The nanobody covered a largely helical face of a SAM domain-containing protein from Rhizopus, where a hydrophobic patch lay between an aromatic loop and a cluster of acidic side chains.

Target sequence: MEEEFCCNCDSYSKHYEFEGKKQIEVFLDIHDLSQYYDTFINEGFDRILSLLDITESDLISLNVKRGHRRLLQRAIATVRGVPVSTPIIILPY

Starting nanobody: QVQLVESGGGLVQAGGSLRLSCAASGRPSSNLAMGWFRQAPGKEREFVAVVLRSRGSTDYAHSVKGRFTISRDNAKNTVYLQMNSLKPEDTAVYYCAVLGFRGGQLRPAYWGQGTQVTVSS

In silico complex, binder last:
Amino acid sequence: MEEEFCCNCDSYSKHYEFEGKKQIEVFLDIHDLSQYYDTFINEGFDRILSLLDITESDLISLNVKRGHRRLLQRAIATVRGVPVSTPIIILPY
Amino acid sequence: QVQLVESGGGLVQAGGSLRLSCAASGRPSSNLAMGWFRQAPGKEREFVAVVLRSRGSTDYAHSVKGRFTISRDNAKNTVYLQMNSLKPEDTAVYYCAVLGFRGGQLRPAYWGQGTQVTVSS
Repeated sequence: MEEEFCCNCDSYSKHYEFEGKKQIEVFLDIHDLSQYYDTFINEGFDRILSLLDITESDLISLNVKRGHRRLLQRAIATVRGVPVSTPIIILPY
Repeated sequence: QVQLVESGGGLVQAGGSLRLSCAASGRPSSNLAMGWFRQAPGKEREFVAVVLRSRGSTDYAHSVKGRFTISRDNAKNTVYLQMNSLKPEDTAVYYCAVLGFRGGQLRPAYWGQGTQVTVSS
């Protein structure tokens, strides 16, 4: 019975990890920002790692509404472990 | 509280088809996707298929691609798994799951009780 599959079940999240676009879809859905999905994908923000480094200038150029930019920036800070009690610093560039 | 009720399992000959259903009730605090997992005897639970809430994007385990199709009926809060070209190695208990966001990742948050699928050769 050498065909017994030895499942690395801790890698379940790895096999289960969505490829980049689906991670973006989920992240935007969580924060009610799904309207920007196509805009982000078309501009190459199709990996969560890239999205985490998006700047205010990027968001302005992509016509993301001011309130939605703050929501996204808060969501990103939360991913990075910043407490909600800590103000978000918005860099002008 | 979320309750997930699976149905549609049973005994089928190899090459046959089955359609699983999973009706979700309640209001989960995080319901970003629904999916199917399975557990064969002596093995750990493994991912089978998922459908995302927002755009309906799907993903499948490599072992079932082309044979299984997941779909969702939002009006009924129900997810389906159409299983075609079944093989004996598909024999397992199939679990419906609701997936939520935790630790920056999409992870199962709620599970159904499971439905047995047995594929005879």

Residues are numbered sequentially along each chain, not by an antibody scheme. At the outset, the binder's CDR2 met target E25, D29 and D38, its CDR3 covered F18, V26 and I30, and its framework rested on Y16. Every structure and effect described here was computed, not measured. Each candidate was made from the template, the best design up to that point, and its mutations were discarded unless it became the new template.

The first candidate, S54N+Q105D, changed a CDR2 serine that lay against target E25 and D29 and hydrogen-bonded to S34, and a CDR3 glutamine bonded to target E17. It was predicted to grip more loosely than the template. No reliable binding geometry emerged, although an aspartate near E17 might have been repelled.

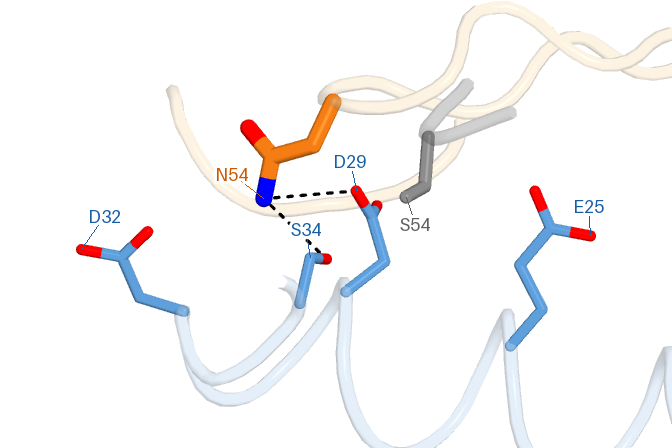
S54N is shown with the old side chain in gray, the new one in orange, and target E25, D29, D32 and S34 in blue. In every panel, a dashed line is a polar contact in that particular model; the text counts only contacts that most of the models share.

L52A+S57R altered CDR2, where L52 sat among target F18, K22, E25 and V26, and S57 touched K22 and hydrogen-bonded to E25. Predicted binding was far worse, and the binder could not be placed with confidence. Alanine may have left a cavity, or arginine may have been repelled by K22.

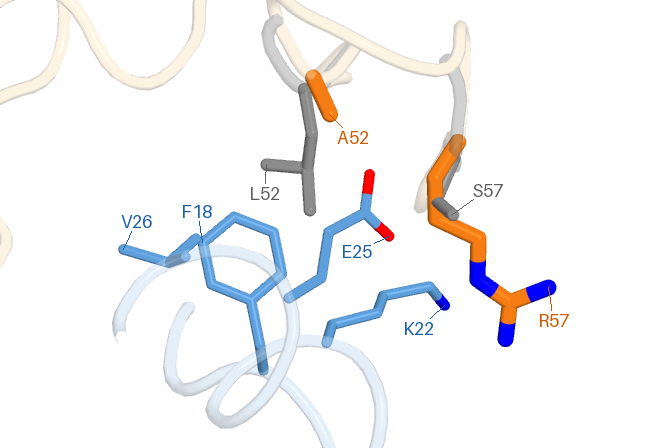
L52A+S57R is laid onto the earlier pose beside target F18, K22, E25 and V26.

In CDR3, G104T+L106I replaced a glycine with no stable partner and a leucine resting on target F18 and V26. As modelled, this candidate appeared to outbind the template, and took its place. The binder shifted, T104 gained a backbone hydrogen bond to target Q23 and contact with I48, and I106 reached Q23 while keeping both old partners. Binder N31 engaged target D29 and I30, though R53 lost its salt bridge to D29. The two β-branched residues probably fitted the hydrophobic patch more closely.

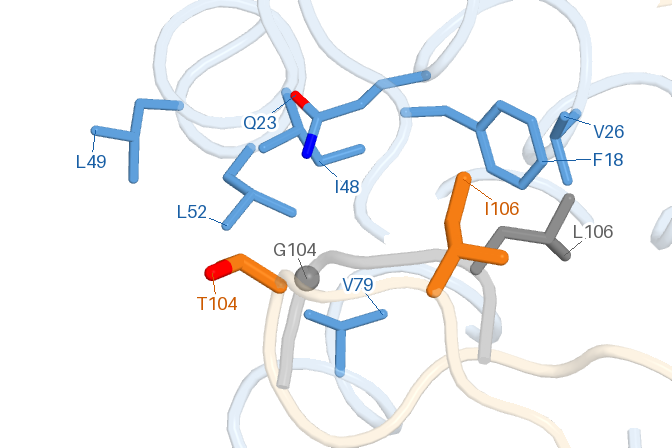
G104T+L106I is shown near target F18, Q23, V26 and I48, with the old binder laid onto the new pose.

S30V+L99Y changed a CDR1 serine that grazed target I30 and a CDR3 leucine lying on target F18. The prediction classed it as affinity-lowering. V30 found no lasting partner, while Y99 covered both Y16 and F18. The binder moved, and the loss of its N31 contacts may have outweighed the added packing.

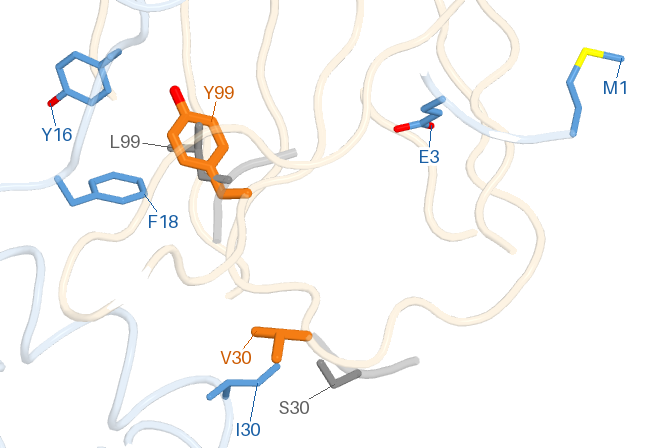
S30V+L99Y is shown with target Y16, F18 and I30.

R107G+A109L replaced a CDR3 arginine hydrogen-bonded to target Y12 and an alanine that brushed target E3, E4 and C6. The computed effect was detrimental. Neither new residue held the target, and in the shifted pose binder P108 left Y12 and T104 lost its bond to Q23. The arginine may have helped to position the loop.

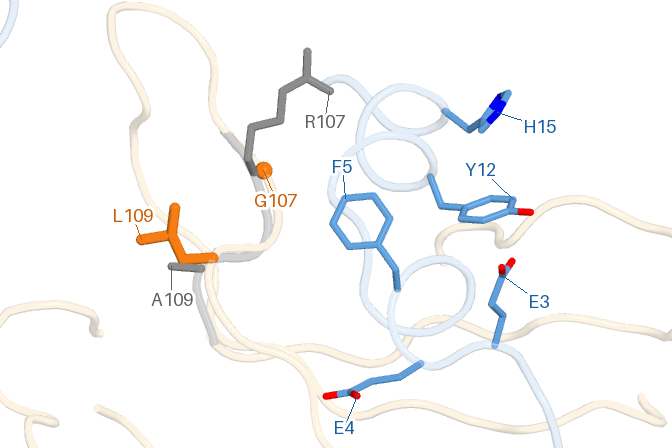
R107G+A109L is shown with target E3, E4 and Y12.

V98G+L99I altered the base of CDR3, where V98 had no stable target contact and L99 lay on target F18. With these mutations, the binder was expected to grip far more loosely than the template. No dependable pose was available to explain why, but glycine may have loosened the loop's foundation.

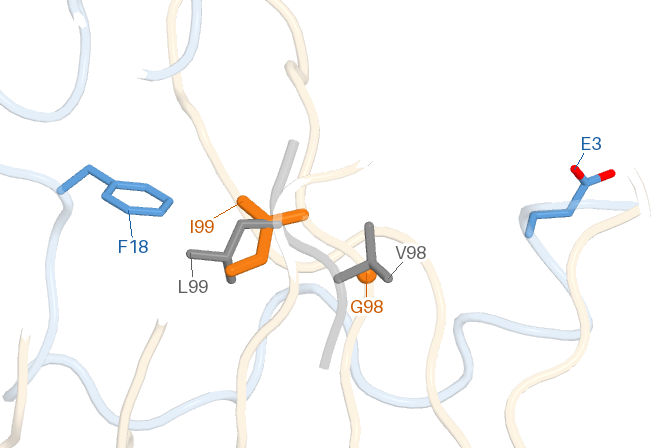
V98G+L99I is shown with target E3 and F18.

R107Y+Y110R exchanged the arginine bonded to target Y12 and a CDR3 tyrosine that skimmed target E3 and E4. On the model's evidence, it plausibly bound worse. Y107 only grazed target Y16, and R110 made no lasting contact. Loss of the bond to Y12 was again a possible cause.

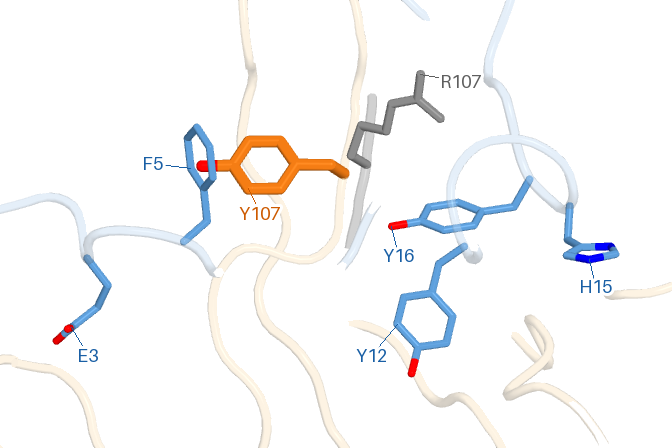
R107Y is shown with target Y12, H15 and Y16.

F101Y+A109Y changed a CDR3 phenylalanine nestled among target V26, F27, I30 and I48, along with the alanine at the edge of target E3, E4 and C6. The modelled binder appeared to fall far short of the template, and its placement was uncertain. A hydroxyl may have been costly in the nonpolar site around position 101, though bulk at 109 could also have interfered.

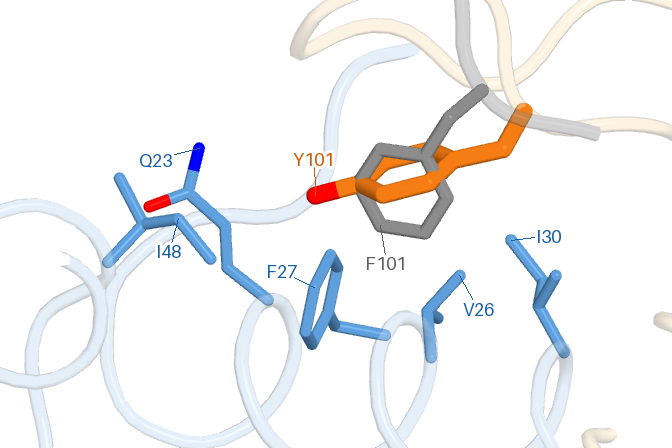
F101Y is shown among target V26, F27, I30 and I48.

D59R+Y110R replaced two lightly engaged residues, the CDR2 aspartate near target K22 and the tyrosine near target E3 and E4. It was predicted to lower affinity. R59 hydrogen-bonded to the backbone of target Y16 and E17 and touched F18, while R110 stayed unengaged. Repulsion between R59 and nearby K22, which lost its bond to binder S57, may have offset those gains.

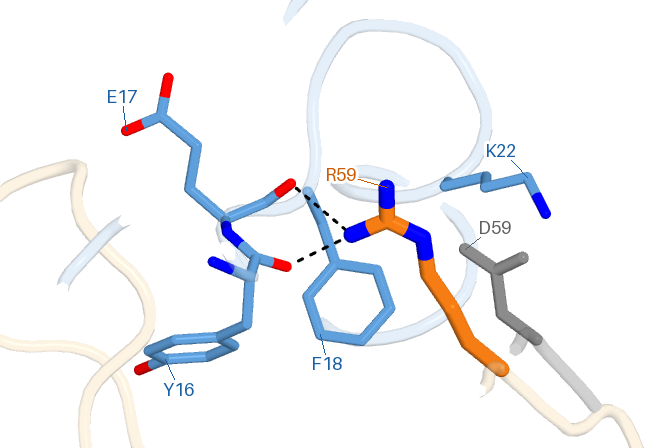
D59R is shown with target Y16, E17, F18 and K22.

L32N+L99F changed a CDR1 leucine that no longer held the target and the CDR3 leucine on target F18. The computed verdict was favorable, and this candidate became the template. N32 touched target I30, F99 spanned Y16 and F18, and binder A33, V50 and L52 also closed onto those rings. Tighter aromatic packing was a likely benefit. Tyrosine at 99 had reached the same rings in a losing candidate, however, so its hydroxyl or the accompanying mutations presumably mattered.

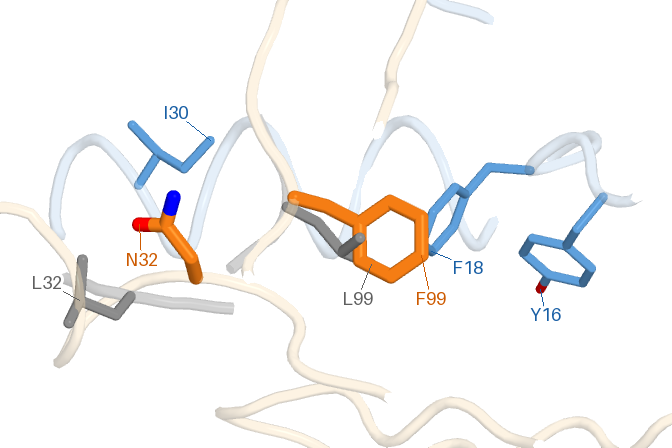
L32N+L99F is shown with target Y16, F18 and I30.

G56D+Q105N replaced a CDR2 glycine just touching target E25 and a glutamine by then without a stable partner. The predicted grip was far looser than the template's. Neither new residue engaged the target, and the binder shifted, drawing A33 and L52 away from target F18. Aspartate may have been repelled by E25 or strained a turn suited to glycine.

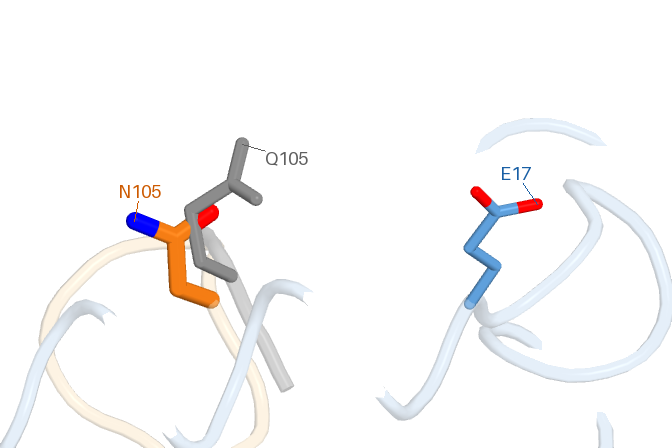
Q105N is shown with target E17.

S54K+G103R changed the serine, now hydrogen-bonded to target D29, and a CDR3 glycine that brushed target V79. The candidate was expected to bind far worse. K54 kept a backbone bond to D29 and formed a salt bridge with target D32, while R103 still only brushed V79. The binder moved and lost packing on target F18 and I30, suggesting that new charge pairs did not repay lost hydrophobic contact.

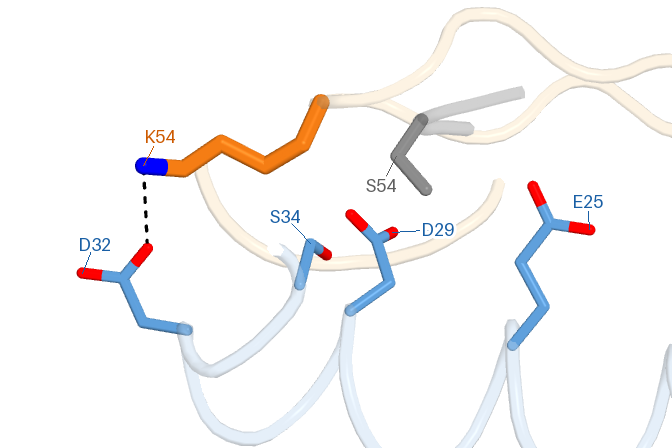
S54K is shown with target E25, D29, D32 and S34.

N31L+R102W replaced a CDR1 asparagine that had lost steady contact and a CDR3 arginine salt-bridged to target D10. In the prediction, it appeared to underperform the template. L31 remained unengaged and W102 lay on target F5. That contact probably failed to make up for the salt bridge and for packing lost on target Y16 and F18 as the pose changed.

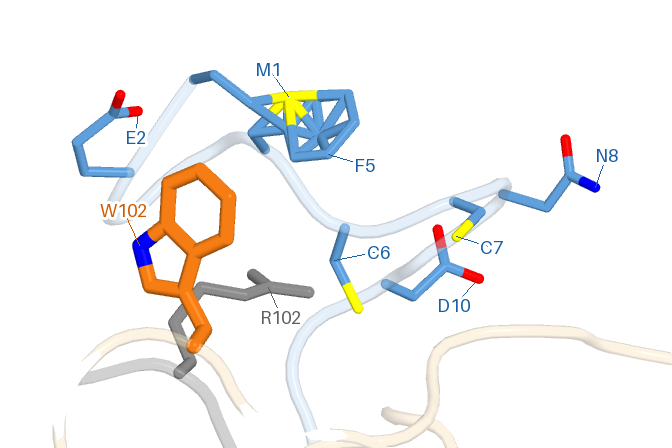
R102W is shown with target F5, C6 and D10.

R55S+F101Q altered two well-connected residues. R55 lay along target E25 and Y37 and paired with D38, while F101 now touched target F27, I30, I48 and V79. The mutations were computed to be affinity-lowering. In a shifted pose, S55 hydrogen-bonded to target D29 and Q101 retained only F27. Both polar replacements seemed poor substitutes for the original packing.

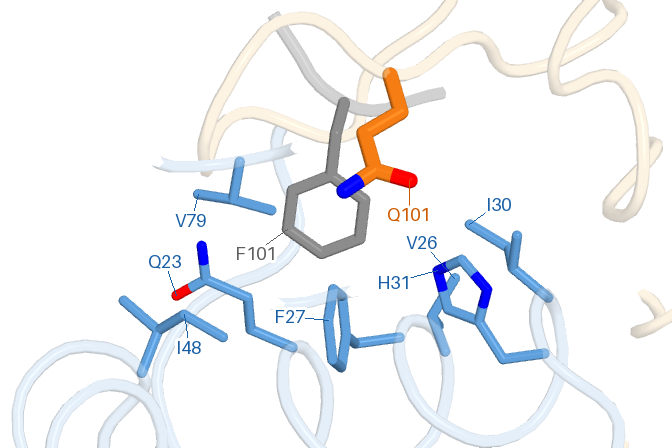
F101Q is shown with target F27, I30, I48 and V79.

T58S+R102L changed a CDR2 threonine at the fringe of target K22 and the arginine paired with target D10. The predicted effect was strongly detrimental. S58 had no stable partner, L102 settled on target F5, and the binder's framework moved against target H15 and Y16. Trading the salt bridge for a hydrophobic contact may again have displaced the binder.

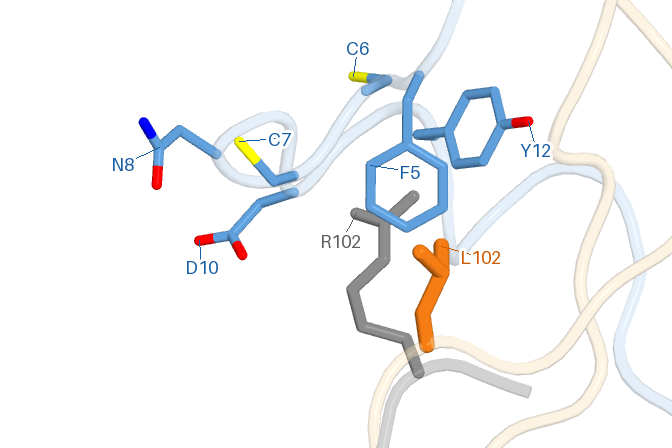
R102L is shown with target F5, D10 and Y12.

L52E+A109L replaced the leucine among target F18, K22, E25 and V26 and the alanine grazing target C6. The binder was predicted to grip more tightly than the template, and both mutations were kept. E52 preserved the leucine's partners and hydrogen-bonded to the backbone of V26, despite the like charges of E25 and D29 nearby. Binder G56 bonded to E25, and T58 and D59 engaged K22, although R53 lost a salt bridge to target D32. L109 made no lasting contact, so the richer CDR2 network was the likelier explanation, but neither mutation was tested alone.

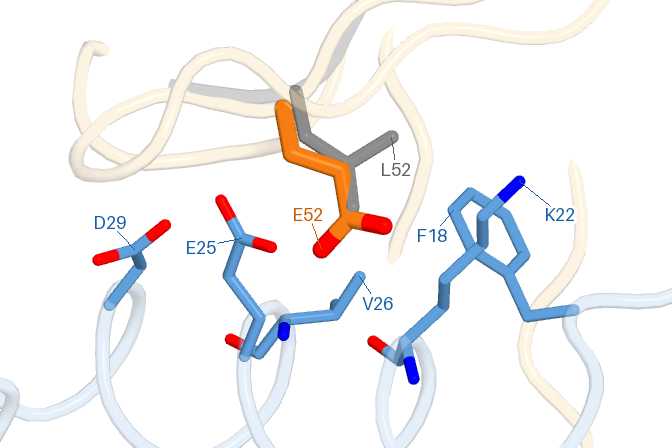
L52E is shown with target F18, K22, E25, V26 and D29.

This last candidate, carrying L32N+L52E+L99F+G104T+L106I+A109L, was the best overall. It was predicted to bind far better than the starting nanobody, with moderate confidence in the modelled interface.

Final nanobody: QVQLVESGGGLVQAGGSLRLSCAASGRPSSNNAMGWFRQAPGKEREFVAVVERSRGSTDYAHSVKGRFTISRDNAKNTVYLQMNSLKPEDTAVYYCAVFGFRGTQIRPLYWGQGTQVTVSS

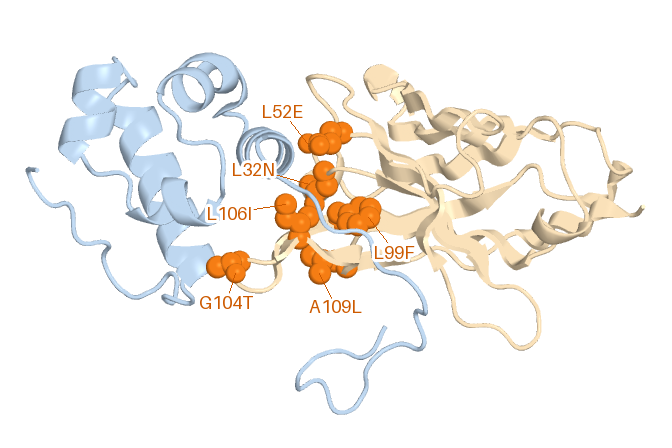
The final complex is shown with the target in pale blue, the binder in pale orange, and side chains that differ from the start as orange spheres.

Because mutations came in pairs, the preferences of single positions remained inferences. The predictions favored nonpolar cover for target Y16 and F18, supplied by binder A33, F47, V50 and F99. On the adjoining hydrophobic patch they favored phenylalanine at binder position 101, supported by threonine at 104 and isoleucine at 106. Along the charged helix they favored a side chain at 52 long enough to pack, small residues at 54, 56 and 57, arginine at 55 facing target D38, and aspartate at 59 facing target K22.

The predictions disfavored candidates that put polar groups at 101, brought positive charge near target K22, or drew the binder off target F18. They also disfavored every candidate that replaced binder R102 or R107, although neither arginine held a steady contact in the final complex. New contacts were generally favored only when the cover over the target's aromatic loop and hydrophobic patch was largely preserved.